Side-chain swaps in a nanobody against a streptococcal thioredoxin

The target was the thiol reductase thioredoxin of Streptococcus iniae, from a family of small proteins that reduce disulfide bonds.

Target sequence: MSIEAIFQAFTPVNMDQMETLLQKEELILFVGRLSCPYCRKFAPKLQQASLSQKKEVYFLDSEDLAYFDDIQAFRHQFGMTTVPALLVKHQGSLDLVCDSSMTLSEIEKRLAI

Starting nanobody: QVQLQESGGGLVQAGGSLRLSCAASGRTDSINIKAWFRQTPGKEREFVAAIYLTTGKLLYADSVKGRLTISRGNAKNTVSLQMNVLKPDDTAVYYCAALDGLPPSVEAYWGQGTQVTVSS

Structure prediction before any mutation:
Amino acid sequence: MSIEAIFQAFTPVNMDQMETLLQKEELILFVGRLSCPYCRKFAPKLQQASLSQKKEVYFLDSEDLAYFDDIQAFRHQFGMTTVPALLVKHQGSLDLVCDSSMTLSEIEKRLAI
Amino acid sequence: QVQLQESGGGLVQAGGSLRLSCAASGRTDSINIKAWFRQTPGKEREFVAAIYLTTGKLLYADSVKGRLTISRGNAKNTVSLQMNVLKPDDTAVYYCAALDGLPPSVEAYWGQGTQVTVSS
Repeated sequence: MSIEAIFQAFTPVNMDQMETLLQKEELILFVGRLSCPYCRKFAPKLQQASLSQKKEVYFLDSEDLAYFDDIQAFRHQFGMTTVPALLVKHQGSLDLVCDSSMTLSEIEKRLAI
Repeated sequence: QVQLQESGGGLVQAGGSLRLSCAASGRTDSINIKAWFRQTPGKEREFVAAIYLTTGKLLYADSVKGRLTISRGNAKNTVSLQMNVLKPDDTAVYYCAALDGLPPSVEAYWGQGTQVTVSS
């Protein structure tokens, strides 16, 4: 499966939808971009974890110029200093990790909640 | 580490044309996108046009499509915005931006802006 196909397997969102998305009780959000080597290392592991844990993963393209200022403000609000960023919300609790070197097992554990 | 200098702004009658230019200096090797944004007082800055330097891909906001054209400039590390059939609604400060796509983040460098004023 090509890297483009892996990114396309996630559910795309934009900043117009983000307030509603953040109100969900359960959320898995990947923030990144196709052009980033670290995101390209991370995305296949995230896709495998999403399939094994049967969880939907939303994708915010950090390079979406139409929403550039909104995305920068959002990332600042949540401390997303680097991409890839994985934001997991479970029962109102938020967990953020910005670490492309996470193993598949570590990612699966975060999604399994 | 990247400096941007806009030029070409000014006062023009509705229906007229202007050509904006943006010169980049400093560490430009990692810049993969050059873009124009604009802002009027009391409003959020809005995207106008972009060029992806490696592919040549062009993007335009719907509000400017067909009237504004981004292109590489004649000088090295220069981009231009040709602005035709200008309307009073195009009045804004126009900012050049250079996006450094180096991992792990997208860094944006901004020029100081150039005023474009379109009179009726």

The site combined helical target residues, including Tyr38, Phe68, Asp69 and Asp70, with loops bearing Arg33, Cys36, Glu63, Leu65 and Thr81 to Val83. Numbering ran sequentially along each chain, not by an antibody scheme. All structures and binding outcomes here were computed predictions, and none was measured at the bench.

At the start, the nanobody's framework residues Phe37 and Trp110 lay against target Phe68, and its Phe47 covered Leu65 and Ala66. Its Arg45 formed a salt bridge with Asp69, while its Glu44 sat near the like-charged Asp70. Each design was made from, and compared with, the best one so far, called the working design. Swapped residues always belong to the nanobody.

The first design carried Ile33His in CDR1, where isoleucine had only grazed target Glu63 and Leu65. It was expected to be a much weaker binder. The nanobody could no longer be placed reliably on the target. Such light contacts did not explain the loss, though isoleucine may have helped support the nanobody's own loops.

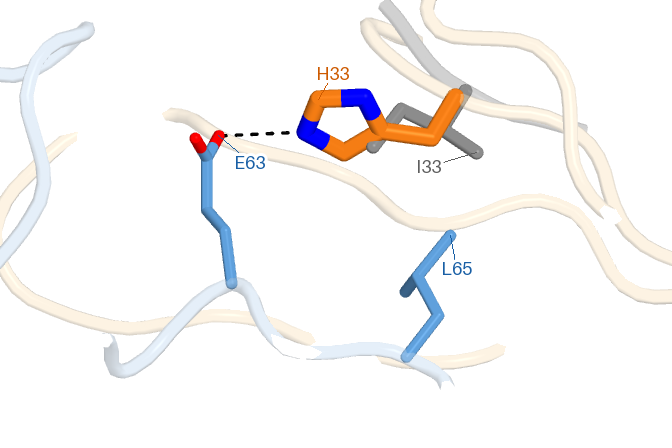
Ile33His near target Glu63 and Leu65, with the old side chain gray, the new one orange and target residues blue. Only one of the repeated predictions is pictured each time, with dashes for its possible hydrogen bonds; the description keeps to bonds found in a majority of the models.

Leu99Trp replaced a CDR3 leucine that rested against target Phe68. The modelled interface deteriorated sharply, and no dependable binding arrangement emerged. With several nanobody side chains already gathered around Phe68, there was probably too little room for an indole ring.

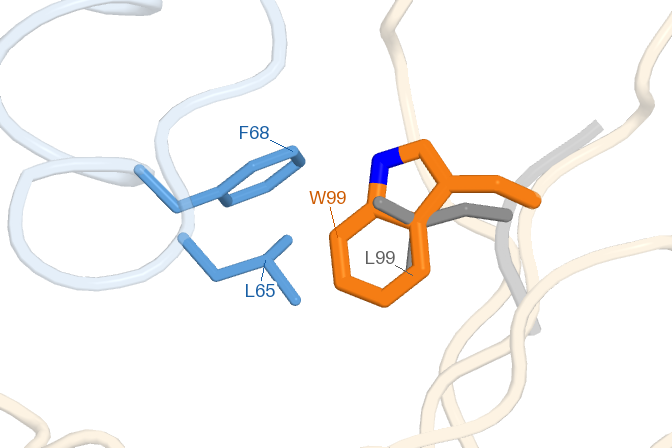
Leu99Trp, overlaid on the earlier pose, with target Leu65 and Phe68.

Ile33Pro returned to the CDR1 isoleucine at the edge of target Glu63 and Leu65. This design was inferior by the score, and its placement was uncertain. Proline restricts the backbone and lacks an amide hydrogen, so it may have disturbed local structure that isoleucine maintained.

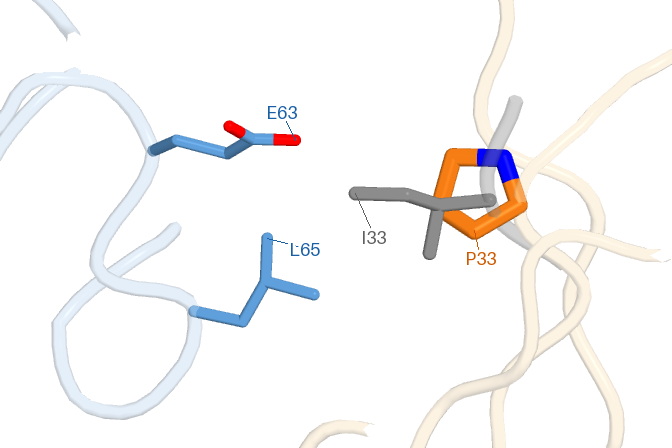
Ile33Pro beside target Glu63 and Leu65.

Ala108Met lengthened a CDR3 side chain whose methyl group touched target Phe68. The result was expected to be a far weaker binder, with no trustworthy model of the complex. Methionine is hydrophobic, but the space beside the ring probably suited only something small.

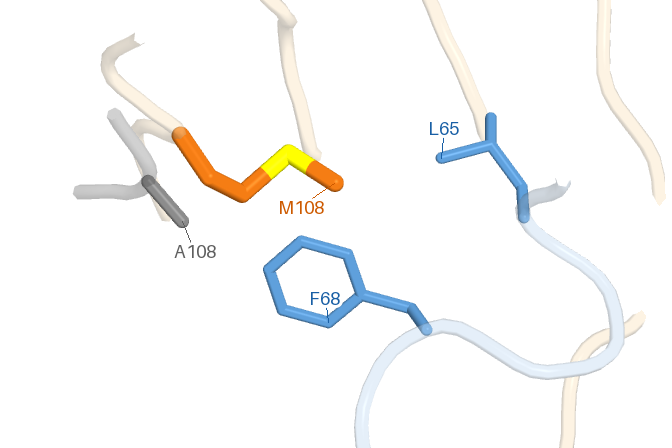
Ala108Met with target Leu65 and Phe68.

Val106Asn put an amide in CDR3 where valine had brushed target Arg33, Gln72 and Arg75. The score was essentially unchanged. Asparagine formed a hydrogen bond to Arg33, but such a bond may only repay the cost of shedding water from both partners. Valine stayed.

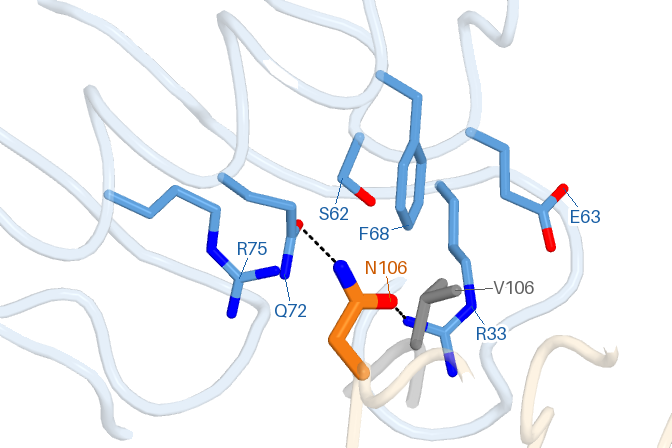
Val106Asn among target residues including Arg33, Gln72 and Arg75.

One design combined Tyr52Ala in CDR2 with Pro103Tyr and Pro104Trp in CDR3. Tyr52 had lightly touched target Glu63 and Leu65, Pro103 had lain against Cys36, Pro37 and Tyr38, and Pro104 against Thr82. The modelled interface deteriorated greatly, leaving no reliable placement. Crowding by the new rings or loss of the CDR2 tyrosine could have been responsible, and the effects could not be separated.

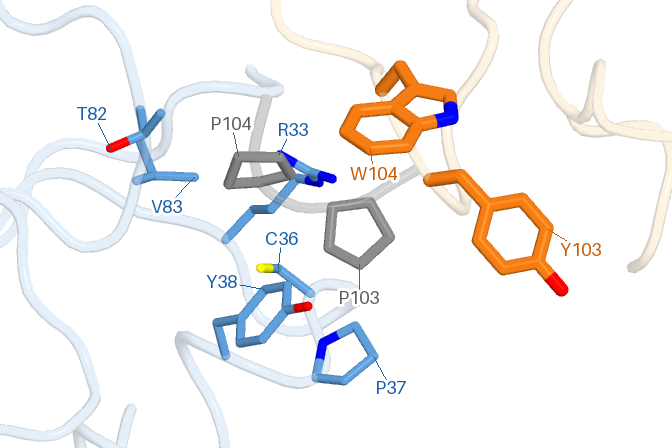
Pro103Tyr and Pro104Trp, overlaid on the earlier pose, near target Cys36, Pro37, Tyr38 and Thr82.

Ile33Phe, Gly101Asp and Pro103Tyr were tried together. Ile33 had skimmed target Glu63 and Leu65, the backbone of CDR3 Gly101 had hydrogen-bonded to Arg33, and Pro103 had covered Cys36 to Tyr38. This design was far inferior by the score and gave no credible complex. Aspartate may have been repelled by target Glu63, or either aromatic may have fitted poorly, but no single swap could be blamed.

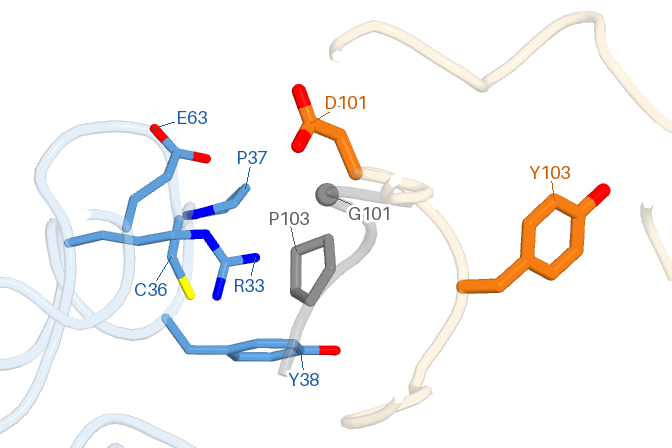
Pro103Tyr and Gly101Asp, overlaid on the earlier pose, near target Arg33, Cys36, Tyr38 and Glu63.

Another design joined Ala50Val and Leu59Ile in CDR2 with Ser105Asn in CDR3. Ala50 and Leu59 had made glancing contact with target Leu65, and Ser105 had no persistent partner. It was expected to be a much weaker binder, and its position on the target was unresolved. The old contacts offered little explanation, although valine and isoleucine both branch close to the backbone and may have fitted badly near Leu65.

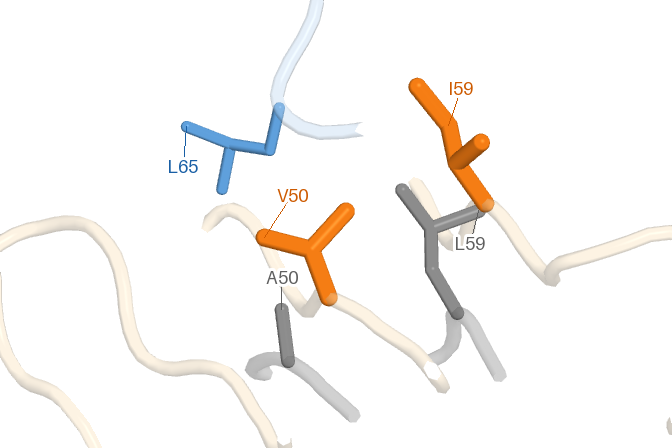
Ala50Val and Leu59Ile around target Leu65.

Pro104Phe exchanged the CDR3 proline against target Thr82 for an aromatic residue. The modelled interface neither improved nor deteriorated appreciably. Phenylalanine found no lasting contact. Elsewhere, the backbones of nanobody Leu102 and Val106 gained hydrogen bonds to target Arg33 and Gln72 respectively, and Val106 settled against Arg75. The loop seemed to have rearranged, trading old contacts for new, and the swap was not kept.

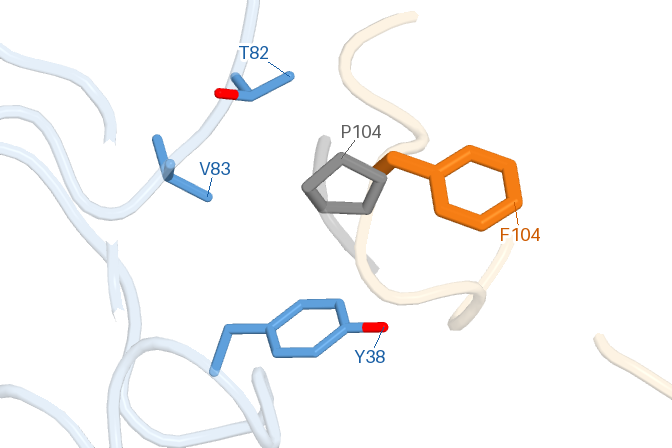
Pro104Phe near target Tyr38, Thr82 and Val83.

Pro103Gly removed the CDR3 ring that lay against target Cys36, Pro37 and Tyr38. The design was superior by the score and became the working design. The glycine backbone hydrogen-bonded to target Arg33, nanobody Ser105 bonded to the backbone of Thr81, and Val106 came to rest on Phe68. Greater backbone freedom probably let the loop settle into contacts worth more than the proline's packing.

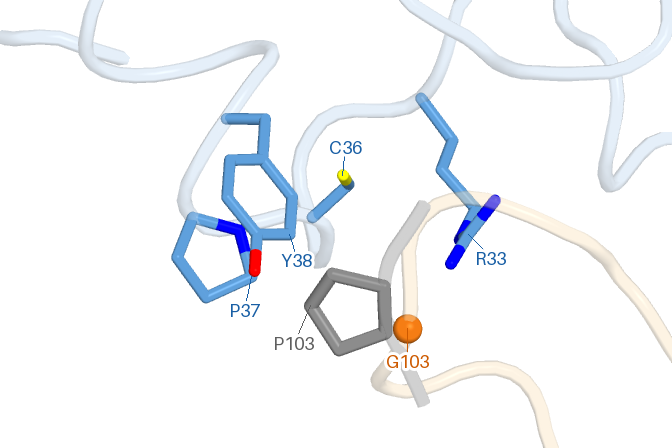
Pro103Gly with target Arg33, Cys36, Pro37 and Tyr38.

Gly101Phe added a side chain where the CDR3 backbone hydrogen-bonded to target Arg33. The modelled interface improved, and the swap was carried forward. The bond survived, and the ring lay against Arg33, Glu63, Leu65 and Phe68, probably filling space that glycine had left empty. That apparently outweighed losing the contact of nanobody Ile33 with Glu63 and the bond from Ser105 to Thr81.

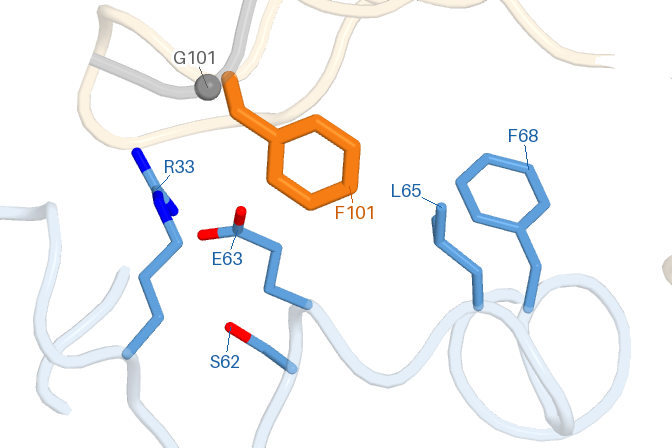
Gly101Phe among target Arg33, Glu63, Leu65 and Phe68.

Tyr52Asn altered a CDR2 tyrosine that, in the working design, both leaned on target Glu63 and hydrogen-bonded to it. This was expected to be a far weaker binder, and no convincing complex was found. Asparagine can donate hydrogen bonds, but it probably lacked the reach and broad surface of tyrosine.

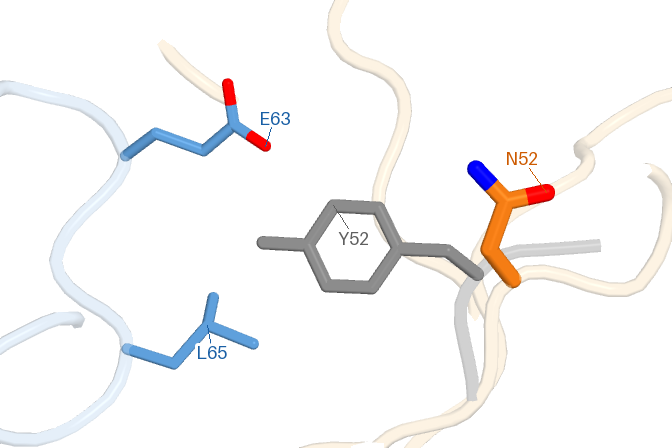
Tyr52Asn, overlaid on the earlier pose, with target Glu63 and Leu65.

Tyr52Phe kept the ring that met target Glu63 and removed the hydroxyl. The design was inferior by the score, though less severely than with asparagine. Phenylalanine only grazed Glu63 and Leu65. The comparison suggested that the hydroxyl anchored the ring to the carboxylate, and that both parts of tyrosine contributed.

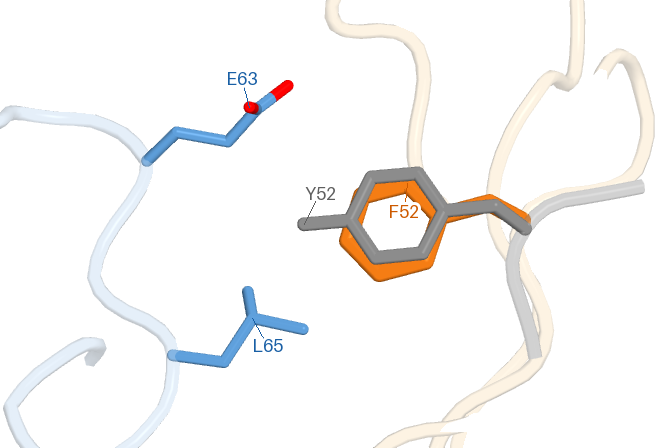
Tyr52Phe beside target Glu63 and Leu65.

Val106Thr introduced a hydroxyl into the CDR3 side chain now resting on target Phe68. The modelled interface was about as good as before. Threonine kept that contact and also touched Gln72, probably fitting because its shape resembles valine's. The working design retained valine.

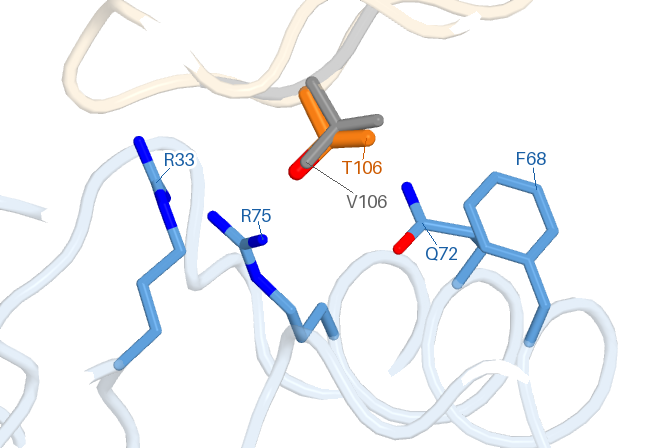
Val106Thr near target Arg33, Phe68, Gln72 and Arg75.

Ser105Gly stripped the side chain from a CDR3 residue only loosely touching target Thr81. Predicted binding stayed about level, and serine was kept. Glycine made faint contacts with Arg33, Arg75 and Thr81, suggesting that neither the hydroxyl nor extra flexibility mattered much here.

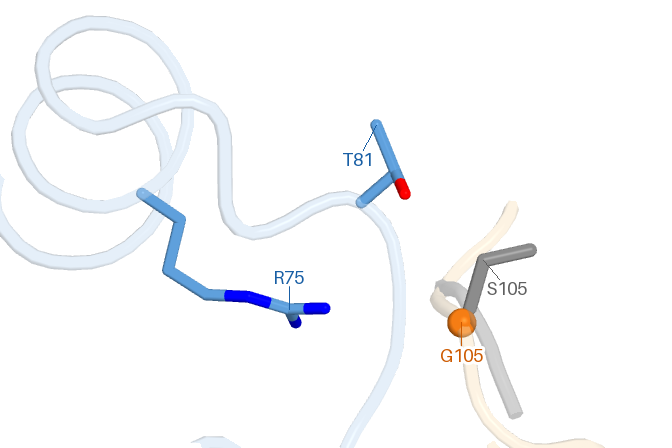
Ser105Gly near target Arg75 and Thr81.

Phe101Tyr added a hydroxyl to the CDR3 ring lying among target Arg33, Glu63, Leu65 and Phe68. By the score, the two designs were about equal. Tyrosine reproduced the packing and the backbone bond to Arg33 without gaining a new bond, so the ring appeared to do the work. Phenylalanine remained.

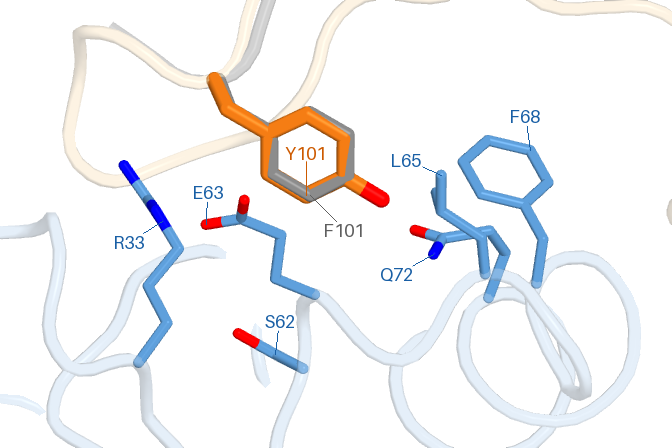
Phe101Tyr among target Arg33, Glu63, Leu65 and Phe68.

Ala108Val placed a branched side chain where the CDR3 alanine touched target Phe68. The modelled interface deteriorated. Valine still contacted Phe68, so no lost contact explained the result. Together with the methionine design, it suggested a tight space in which added bulk hindered close approach.

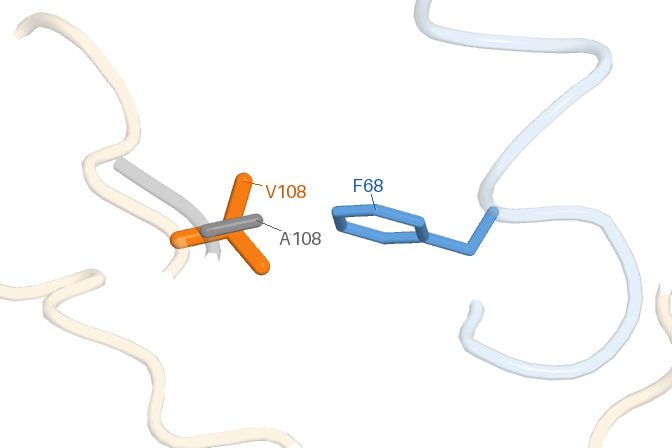
Ala108Val against target Phe68.

Pro104Gly changed a CDR3 proline that lay against target Thr82 and shared a backbone hydrogen bond with Val83. It was expected to be a stronger binder and became the working design. Glycine gave up the Thr82 packing but kept the bond to Val83. Since phenylalanine had brought no gain here in an earlier background, the benefit probably came from glycine's small size and backbone freedom.

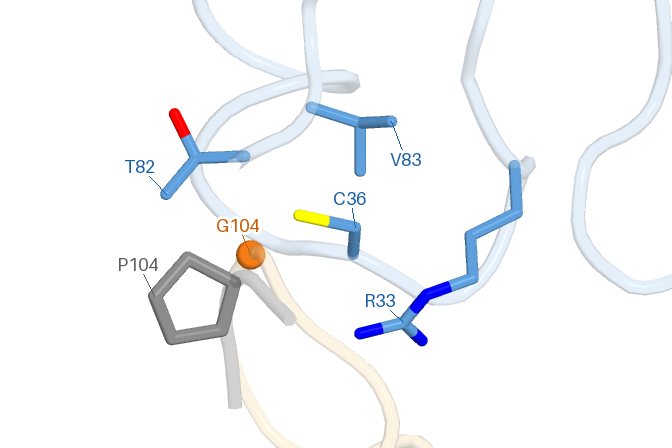
Pro104Gly with target Arg33, Cys36, Thr82 and Val83.

Thr54Ser and Thr55Asp in CDR2 were combined with Leu99Ile in CDR3. Neither threonine had a persistent target contact, while Leu99 rested on target Phe68. The design was superior by the score, and all three swaps were kept. Ser54 and Asp55 also lacked lasting contacts, and Ile99 still met Phe68. Isoleucine may have fitted more snugly, but the contacts did not explain the gain, and no swap could be credited alone.

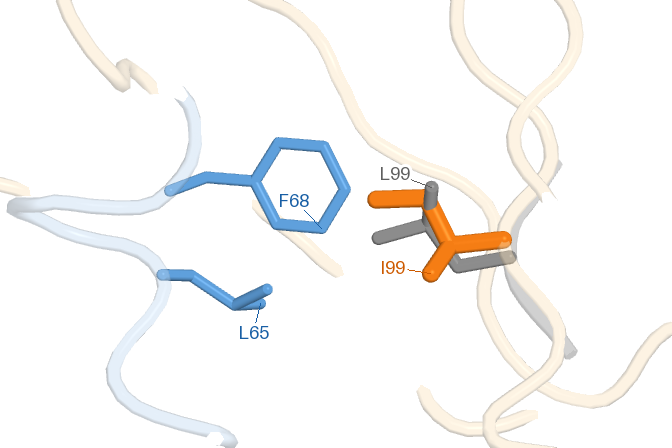
Leu99Ile beside target Leu65 and Phe68.

That design was the best overall, carrying Thr54Ser, Thr55Asp, Leu99Ile, Gly101Phe, Pro103Gly and Pro104Gly. It was expected to be a much stronger binder than the starting nanobody, and its interface was modelled with confidence.

Final nanobody: QVQLQESGGGLVQAGGSLRLSCAASGRTDSINIKAWFRQTPGKEREFVAAIYLSDGKLLYADSVKGRLTISRGNAKNTVSLQMNVLKPDDTAVYYCAAIDFLGGSVEAYWGQGTQVTVSS

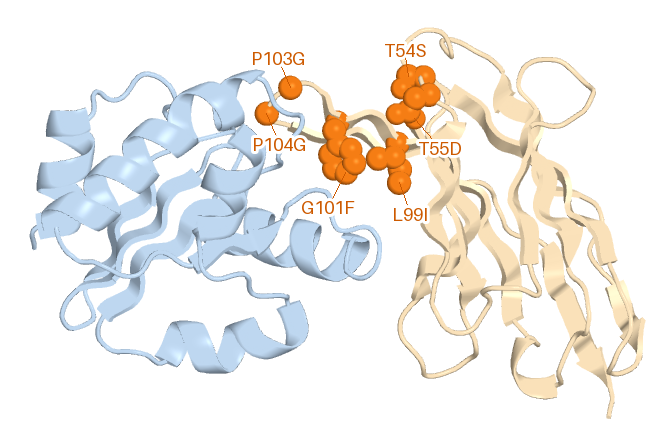
The whole final complex, with the target pale blue, the nanobody pale orange and side chains that differ from the start as orange spheres.

The predictions favored a close hydrophobic fit around target Phe68, supplied by nanobody Phe37, Ile99, Val106, Ala108 and Trp110. Position 108 did best with alanine, position 99 suited leucine or isoleucine, and position 106 also accepted threonine. Framework Phe47 against target Leu65 and Ala66, and the salt bridge from Arg45 to Asp69, persisted throughout the working designs' progress from start to finish but were never varied.

Around target Arg33, Glu63 and Leu65, the predictions favored an aromatic ring at nanobody position 101, either phenylalanine or tyrosine, and specifically tyrosine at position 52 to hydrogen-bond with Glu63. At positions 103 and 104 they favored glycine, leaving the binding to the main chain. In the final model, the backbones of Phe101 and Gly103 bonded to target Arg33, and that of Gly104 to Arg75 and Val83.

The predictions argued against tryptophan at nanobody position 99, larger side chains at 108, loss of the Tyr52 hydroxyl or ring, and replacing Ile33 with histidine or proline. Extra bulk paid off where there seemed to be space to fill, while the tip of CDR3 did best with small, flexible residues.